Mutational refinement of a minibinder against a DUF3168 domain-containing protein

An exposed β-sheet poses an awkward chemical problem for a binder. On this DUF3168 domain-containing protein, aromatic and aliphatic side chains lie among charged and polar ones, so a partner must cover nonpolar surface while compensating the groups it strips of water. All structures and binding effects described here came from computation, and none should be taken as an experimental finding.

The target sequence was: MEPQQMLFTYLLTALRGKGYSVYDGALPLEDTPYPFIYLGDSQTVDENRKQVVQGMVYQTIHIWHNKESQRGTVSTIVLDVKMVCRELERQSGWIFSECSSQILPDNTTNKPLMHAVIEAGFKF

The starting minibinder, of 72 residues, was: MTREERREYDRLQRNEARELGEVEAAMAAVRAAAEPGDERAEKKLQRLAFKRRTVLDAYSFRLQRLMERVAQ

Computed backbone of the complex, before any changes:
């Protein structure tokens, strides 16, 4: 299985197994309950300059909630995502070497949302 | 930065501007047509805001990966 597909499938299965609403591809329907997780952009990058046969695979993970007061709930989901990533490292031999995360209110619309984004990176 | 890396950077910038512009134009159109308190319009705007954020984050991470390769 290709690294991008493996990472995507693992994240989808593991996060749904924790009881989360997880979506991918097309954005969820407009009445989708909050909170939800969206598996976004994915990329595989080789280390070309050194001619080394190894690479990185990345998956962007979005978390949305419909209330600013739910920052604690969003933070819990972020921690669960990071724990799922650590478990993949243990199961696969991939190295979980990149993780960035940010939790911010999103005031783009009249009804503020809480948004977190995580980029999970793995060396394979 | 090599010529190839500069071309990739320019392509990322052009593609981001196009995709973001499309989403933002759609949001502006919904706002222009909406009457006050239009719940259907608000849900549509929320949808487009999701799309806008996913475009922004995707290109932010693509650029980050390019810059990491440039630094190697």
């Amino acid at each position: 299985m290709e690294p991008q597909q493996m990472l995507f499938t693992y994240l989808l299965t593991a996060l749904r197994g924790k009881g989360y609403s997880v979506y991918d591809g097309a954005l969820p329907l407009e009445d989708t309950p909050y909170p939800f997780i969206y598996l976004g952009d994915s990329q595989t990058v080789d280390e070309n300059r050194k001619q080394v046969v190894q690479g990185m695979v990345y998956q962007t993970i979005h978390i949305w909630h419909n209330k600013e007061s739910q920052r604690g709930t969003v933070s819990t989901i972020v921690l669960d995502v990071k724990m799922v990533c650590r478990e993949l490292e243990r199961q696969s031999g991939w190295i979980f070497s990149e993780c960035s995360s940010q939790i911010l209110p999103d005031n783009t619309t009249n009804k503020p949302l809480m948004h977190a984004v995580i980029e999970a990176g793995f060396k394979f | 930065m090599t010529r190839e890396e500069r071309r990739e950077y320019d392509r990322l910038q052009r593609n981001e501007a196009r995709e973001l512009g499309e989403v933002e134009a759609a949001m502006a159109a919904v706002r222009a047509a909406a009457e006050p308190g239009d719940e259907r319009a608000e849900k549509k705007l929320q949808r487009l805001a999701f799309k806008r954020r996913t475009v922004l984050d995707a290109y932010s991470f693509r650029l980050q990966r390019l810059m990491e390769r440039v630094a190697q």

The binder met the sheet mainly through its second helix. Each step mutated the best binder so far, called the parent.

The first step changed E to A at position 68, a second-helix site with no steady target contact. Once mutated, the binder was predicted to bind more loosely and could not be placed with confidence. The contacts did not explain the loss.

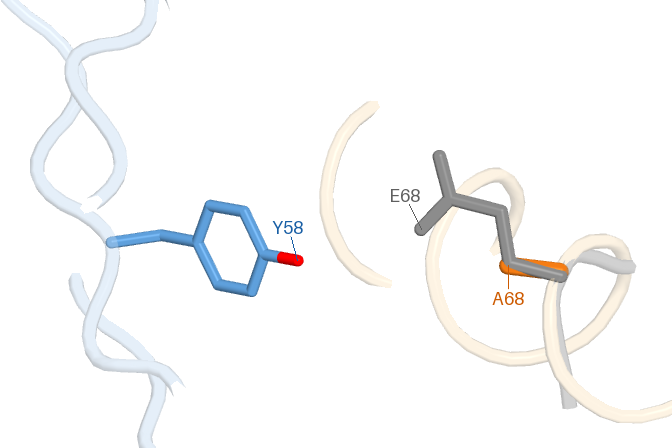
E to A at position 68 on the parent's pose near target Y58, with the old side chain gray, the new one orange and target residues blue. Each close-up shows one of several predicted models, with close polar atoms joined by dashes; the description keeps to bonds found in a majority of the models.

Next came R to S at position 69, where the arginine grazed target V45 and R49. The predicted outcome was a binder far looser than the parent. No reliable pose emerged, so this marginal contact may have mattered more than it appeared to.

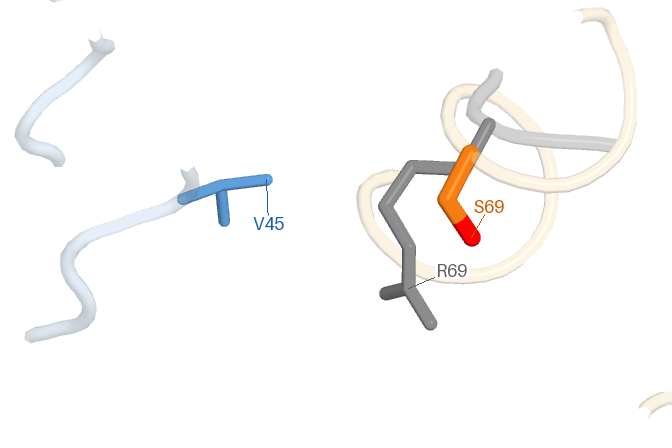
R to S at position 69 on the parent's pose, with target V45.

Q to M at position 72 replaced the terminal residue, which only brushed target R49. In this variant the modelled association was far weaker. Its placement was uncertain, and so faint a contact offered little explanation.

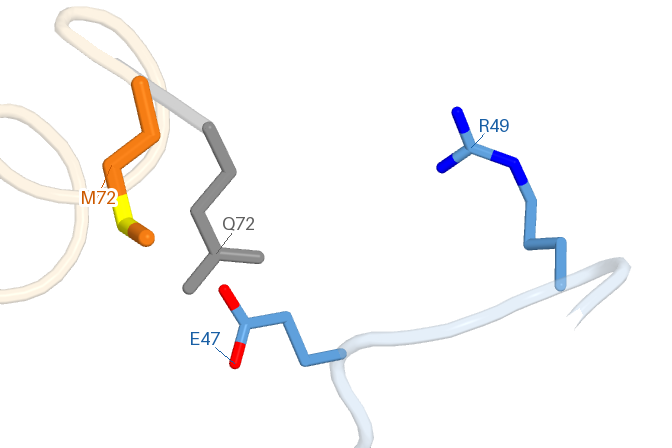
Q to M at position 72, with target E47 and R49.

A to F at position 49 enlarged a second-helix residue resting against target T108. The computed outcome for engagement was a large loss. No dependable pose was found; plausibly, the ring could not fit beneath the target loop.

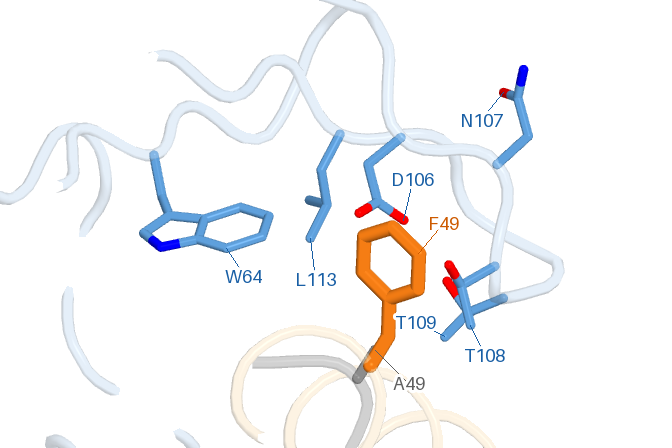
A to F at position 49 on the parent's pose, with target W64, T108 and L113.

The binder was then altered by K to R at position 44, where the second helix lightly touched target E30. Its predicted grip tightened greatly, and this variant became the parent. The arginine also only skimmed E30, while binder R65 lost a hydrogen bond to target Q43, so the contacts did not account for the gain.

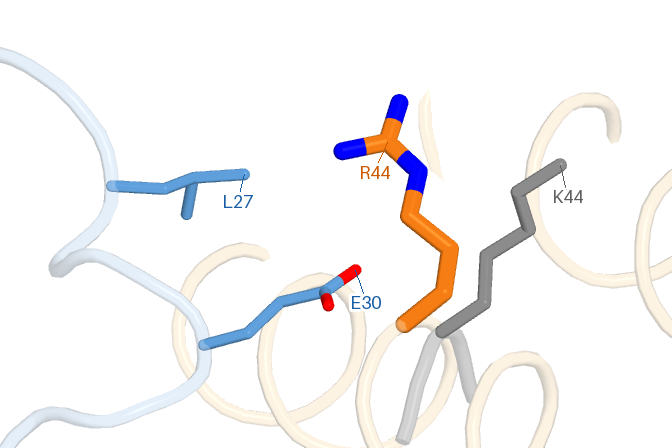
K to R at position 44, with target L27 and E30.

R to M at position 31 replaced a first-helix residue that hydrogen-bonded to the backbone of target T108. With methionine in place, the binder was expected to bind far more loosely. It had no convincing pose, perhaps because methionine cannot donate the hydrogen bond that tethered this helix to the loop.

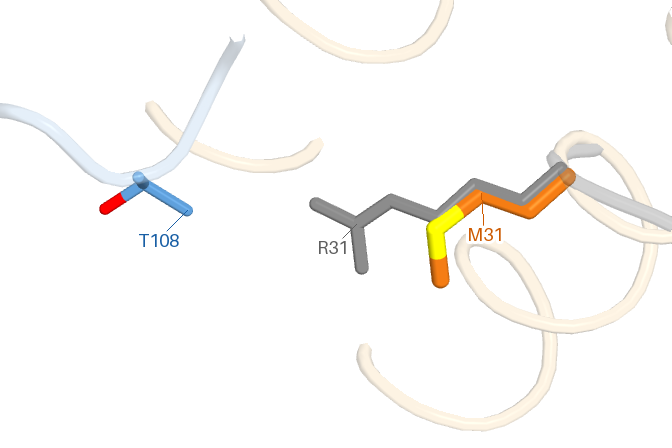
R to M at position 31 on the parent's pose, with target T108.

One step combined F to Y at position 61 with R to I at position 65. The phenylalanine lay against target T60, V117 and E119, while the arginine leaned on target Y58 and formed a salt bridge with E119. The prediction was a much looser binder, with no trustworthy placement. A crowded hydroxyl or the lost charge pair could have been responsible, but this step did not separate them.

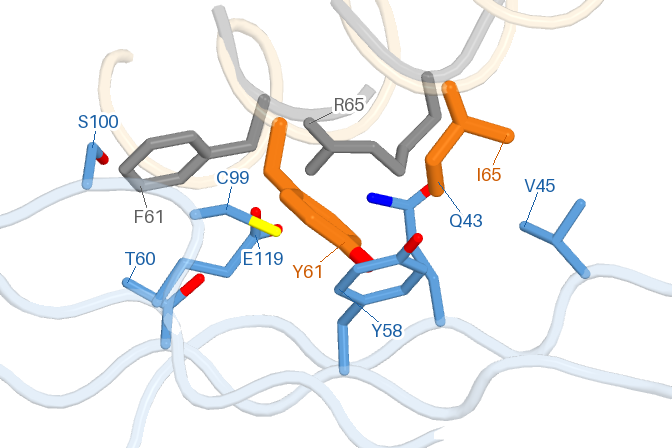
F to Y at position 61 and R to I at position 65 on the parent's pose, with target Y58, T60 and E119.

R to E at position 65 reversed the charge of that same partner of target Y58 and E119. Here the computed association was far weaker than the parent's. The pose was unresolved, and the likely cause was an acid facing E119 where a salt bridge had been.

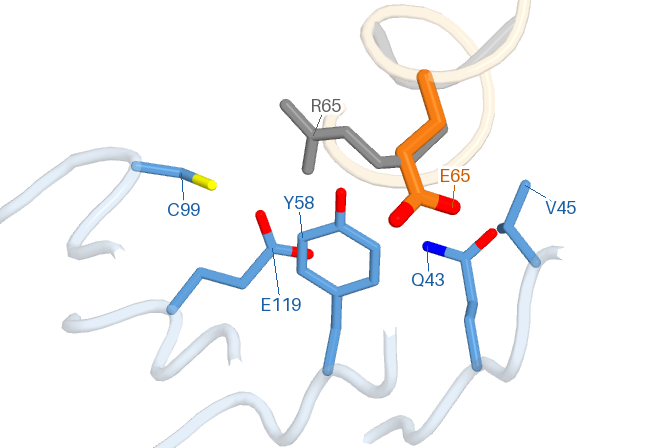
R to E at position 65 on the parent's pose, with target Q43, Y58 and E119.

R to K at position 53 exchanged a mid-helix residue that packed against target W64 and H115 and paired with D106. The predicted effect on engagement was a large loss. The binder adopted a different pose, in which the lysine paired with target D41. Positive charge alone seemed insufficient, possibly because the flat guanidinium group of arginine suits the neighbouring rings.

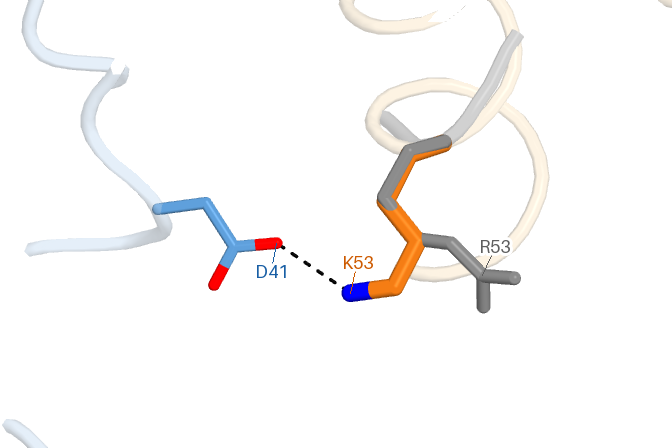
R to K at position 53, with the parent laid onto the new pose beside target D41.

The binder next received T to E at position 54 and D to Y at position 57. The threonine had touched target Y38 and H62, and the aspartate target H62 and V117. The modelled grip tightened, and both mutations were carried forward. Binder E54 lay against Y38, while Y57 covered H62, H115 and V117 and hydrogen-bonded to target Q102. Binder R53 gained packing with target D106 and a hydrogen bond to H115, although binder R47 and F50 lost their packing against target P28. Broader coverage of the sheet by the ring was a plausible reason, but neither mutation was tested alone.

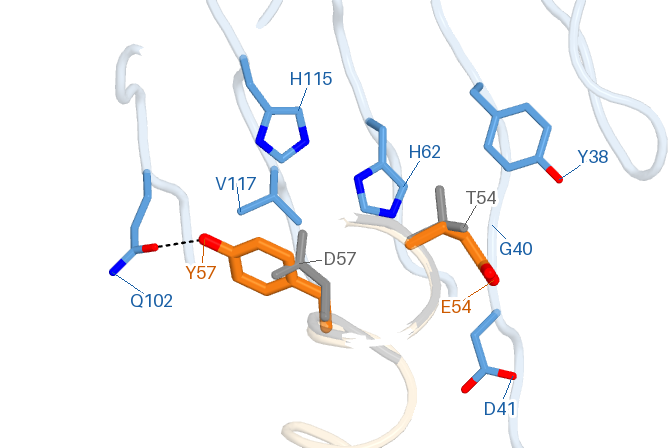
T to E at position 54 and D to Y at position 57, with target Y38, H62, Q102, H115 and V117.

R to N at position 40 was paired with F to H at position 61. The arginine had grazed target E30, and the phenylalanine rested on target T60 and E119. Once both were introduced, the binder was predicted to bind far more loosely. Binder N40 made no steady contact, and H61 packed against and hydrogen-bonded to E119 but left T60. Binder E68 also no longer sat near the like charge of target E98. Reduced nonpolar packing may have outweighed these changes, though either mutation could have contributed.

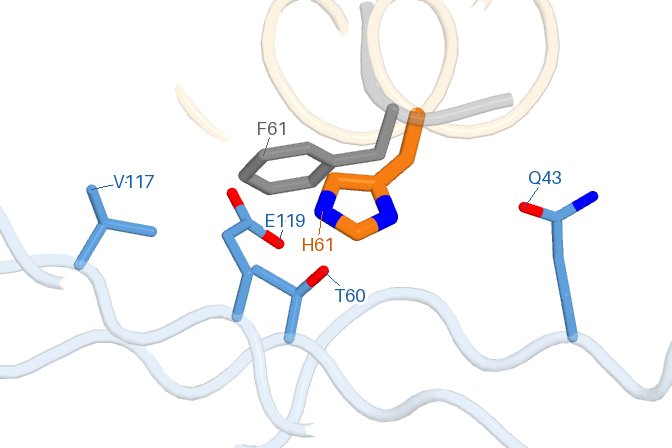
F to H at position 61, with target Q43, T60, V117 and E119.

F to E at position 50 replaced a ring nestled among target L27, Y34, F36, W64 and L113. The expected result was a binder far looser than the parent. No credible pose remained, consistent with the cost of burying a carboxylate in a hydrophobic pocket.

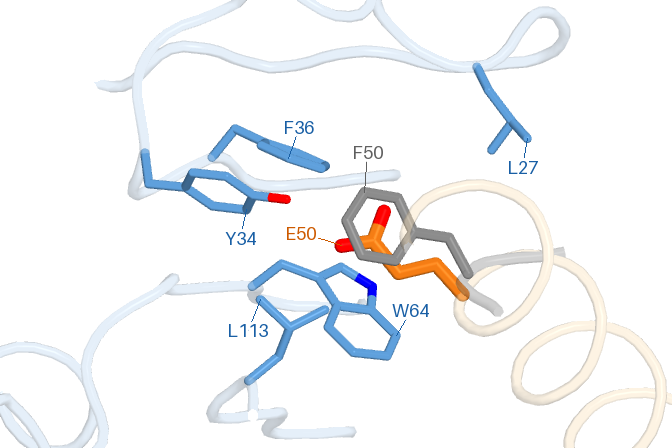
F to E at position 50 on the parent's pose, with target L27, Y34, F36, W64 and L113.

F to Y at position 61 was then made alone, adding a hydroxyl to the ring that met target T60 and E119. In this variant the modelled association was far weaker, and the placement was uncertain. The site apparently could not accommodate the hydroxyl, which suggested that tyrosine had also contributed to the loss when paired with isoleucine at position 65.

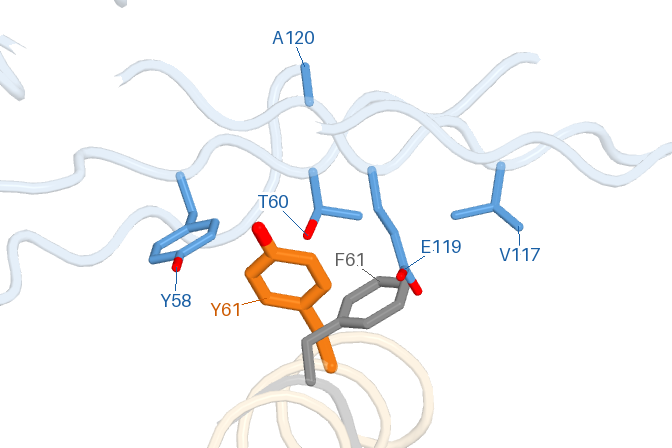
F to Y at position 61, with target Y58, T60, V117 and E119.

K to M at position 43 removed a charge early in the second helix, where the lysine lay against target E30. Predicted engagement was essentially unchanged, and the parent was retained. Methionine touched both E30 and D31 of the target, and binder R65 gained contact with target V45. A long side chain seemed to serve here with or without a charge.

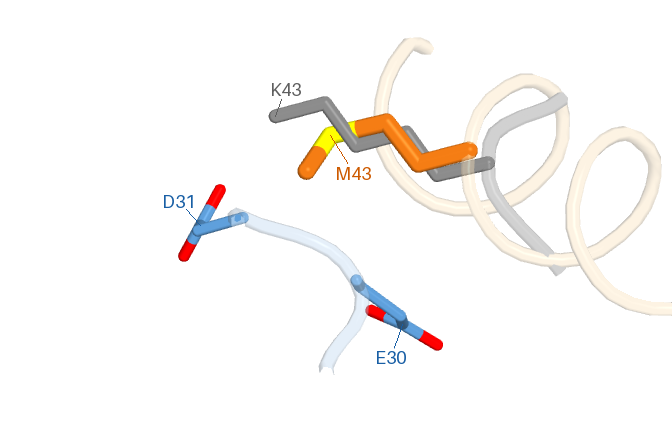
K to M at position 43, with target E30 and D31.

The binder was altered by F to I at position 50 and F to M at position 61, replacing the rings in the target's hydrophobic pocket and over its T60 and E119. Its computed grip loosened. Isoleucine kept target L27, F36, W64 and L113 but lost Y34, and methionine kept only E119. Binder E54 gained a hydrogen bond to target W64, while binder Q46 lost one to target Y34. Nonaromatic side chains probably filled these sites less well, although their separate effects were unknown.

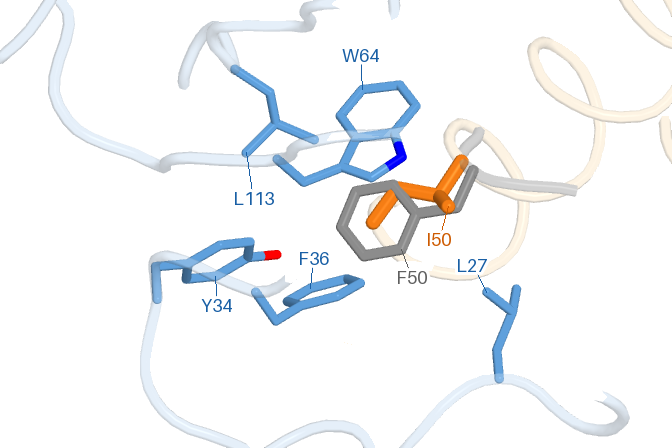
F to I at position 50, with target L27, Y34, F36, W64 and L113.

E to W at position 42 replaced a residue that hydrogen-bonded to target T109 and the backbone of N110 and K111. With tryptophan installed, the binder was predicted to bind more loosely. The indole rested on N110, and binder R65 reached target V45, but this packing apparently did not repay the lost hydrogen bonds to the loop.

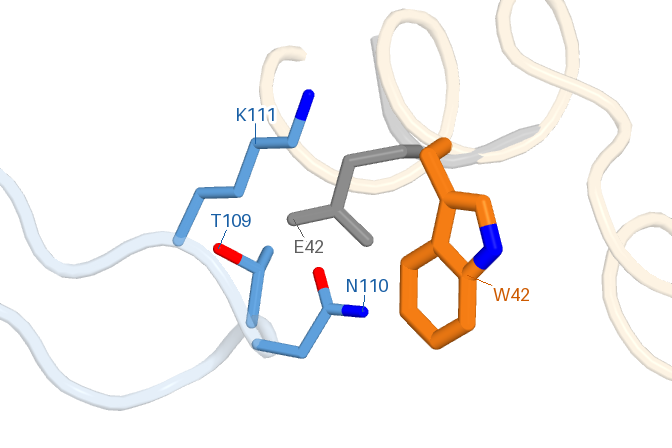
E to W at position 42, with target T109, N110 and K111.

E to R at position 68 changed a glutamate that, in this parent, sat close to the like charge of target E98. The predicted outcome was a tighter binder, which became the parent. The arginine formed a salt bridge with E98. Binder Q46 exchanged its contacts with target Y34 and L113 for a hydrogen bond to T109, binder E54 gained target G40 and a hydrogen bond to the D41 backbone, and binder Y57 lost its bond to target Q102. Because alanine here had fared worse in the starting design, the gain probably required the new attraction as well as removal of the acid.

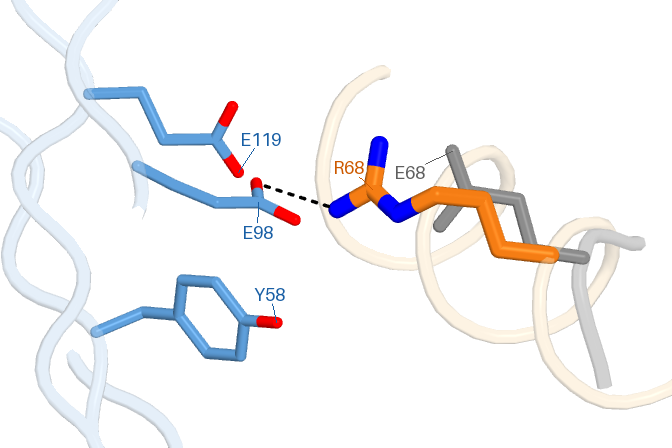
E to R at position 68, with target Y58, E98 and E119.

Q to E at position 46 placed a charge on a residue that touched and hydrogen-bonded to target T109. The modelled association was about as strong as in the parent, which was kept. The glutamate hydrogen-bonded to target T32 and Y34 and paired with K111. Binder R47 gained a bond to the backbone of target D31, while binder A49 left target T108. One set of loop contacts seemed to have been traded for another of similar value.

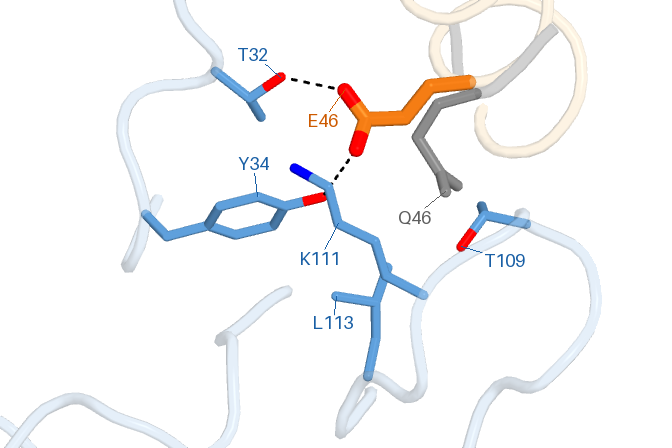
Q to E at position 46, with target T32, Y34, T109 and K111.

The best design overall carried K to R at position 44, T to E at position 54, D to Y at position 57 and E to R at position 68. It was predicted to bind far better than the starting design, through a confidently modelled interface.

Its sequence was: MTREERREYDRLQRNEARELGEVEAAMAAVRAAAEPGDERAEKRLQRLAFKRREVLYAYSFRLQRLMRRVAQ

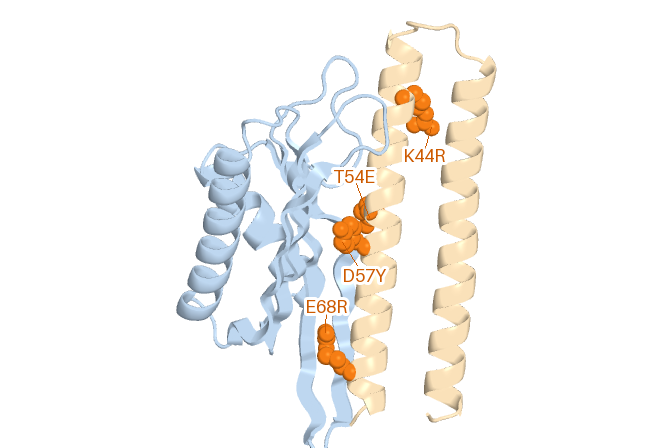
The whole final complex, with the target pale blue, the binder pale orange and side chains that differ from the start as orange spheres.

Taken together, the predictions favored a helix presenting a row of aromatic residues to the sheet. Binder F50 filled the pocket around target F36 and W64, binder Y57 (introduced alongside E54) covered target H62, H115 and V117, and binder F61 lay over target T60, V117 and E119. Around these rings they favored arginines opposite acids, with binder R53, R65 and R68 meeting target D106, E119 and E98, respectively. Binder R62 paired similarly with target D41 but was never varied. At the edges they preferred a small residue at binder position 49, hydrogen-bonding side chains at 31 and 42, and, for less evident reasons, R44, R69 and Q72. Positions 43 and 46 tolerated the alternatives tried. The changes they disfavored included an acid at 50 or 65, lysine at 53, a polar ring at 61, a bulky ring at 42 or 49, and the joint replacement of both phenylalanines with nonaromatic side chains.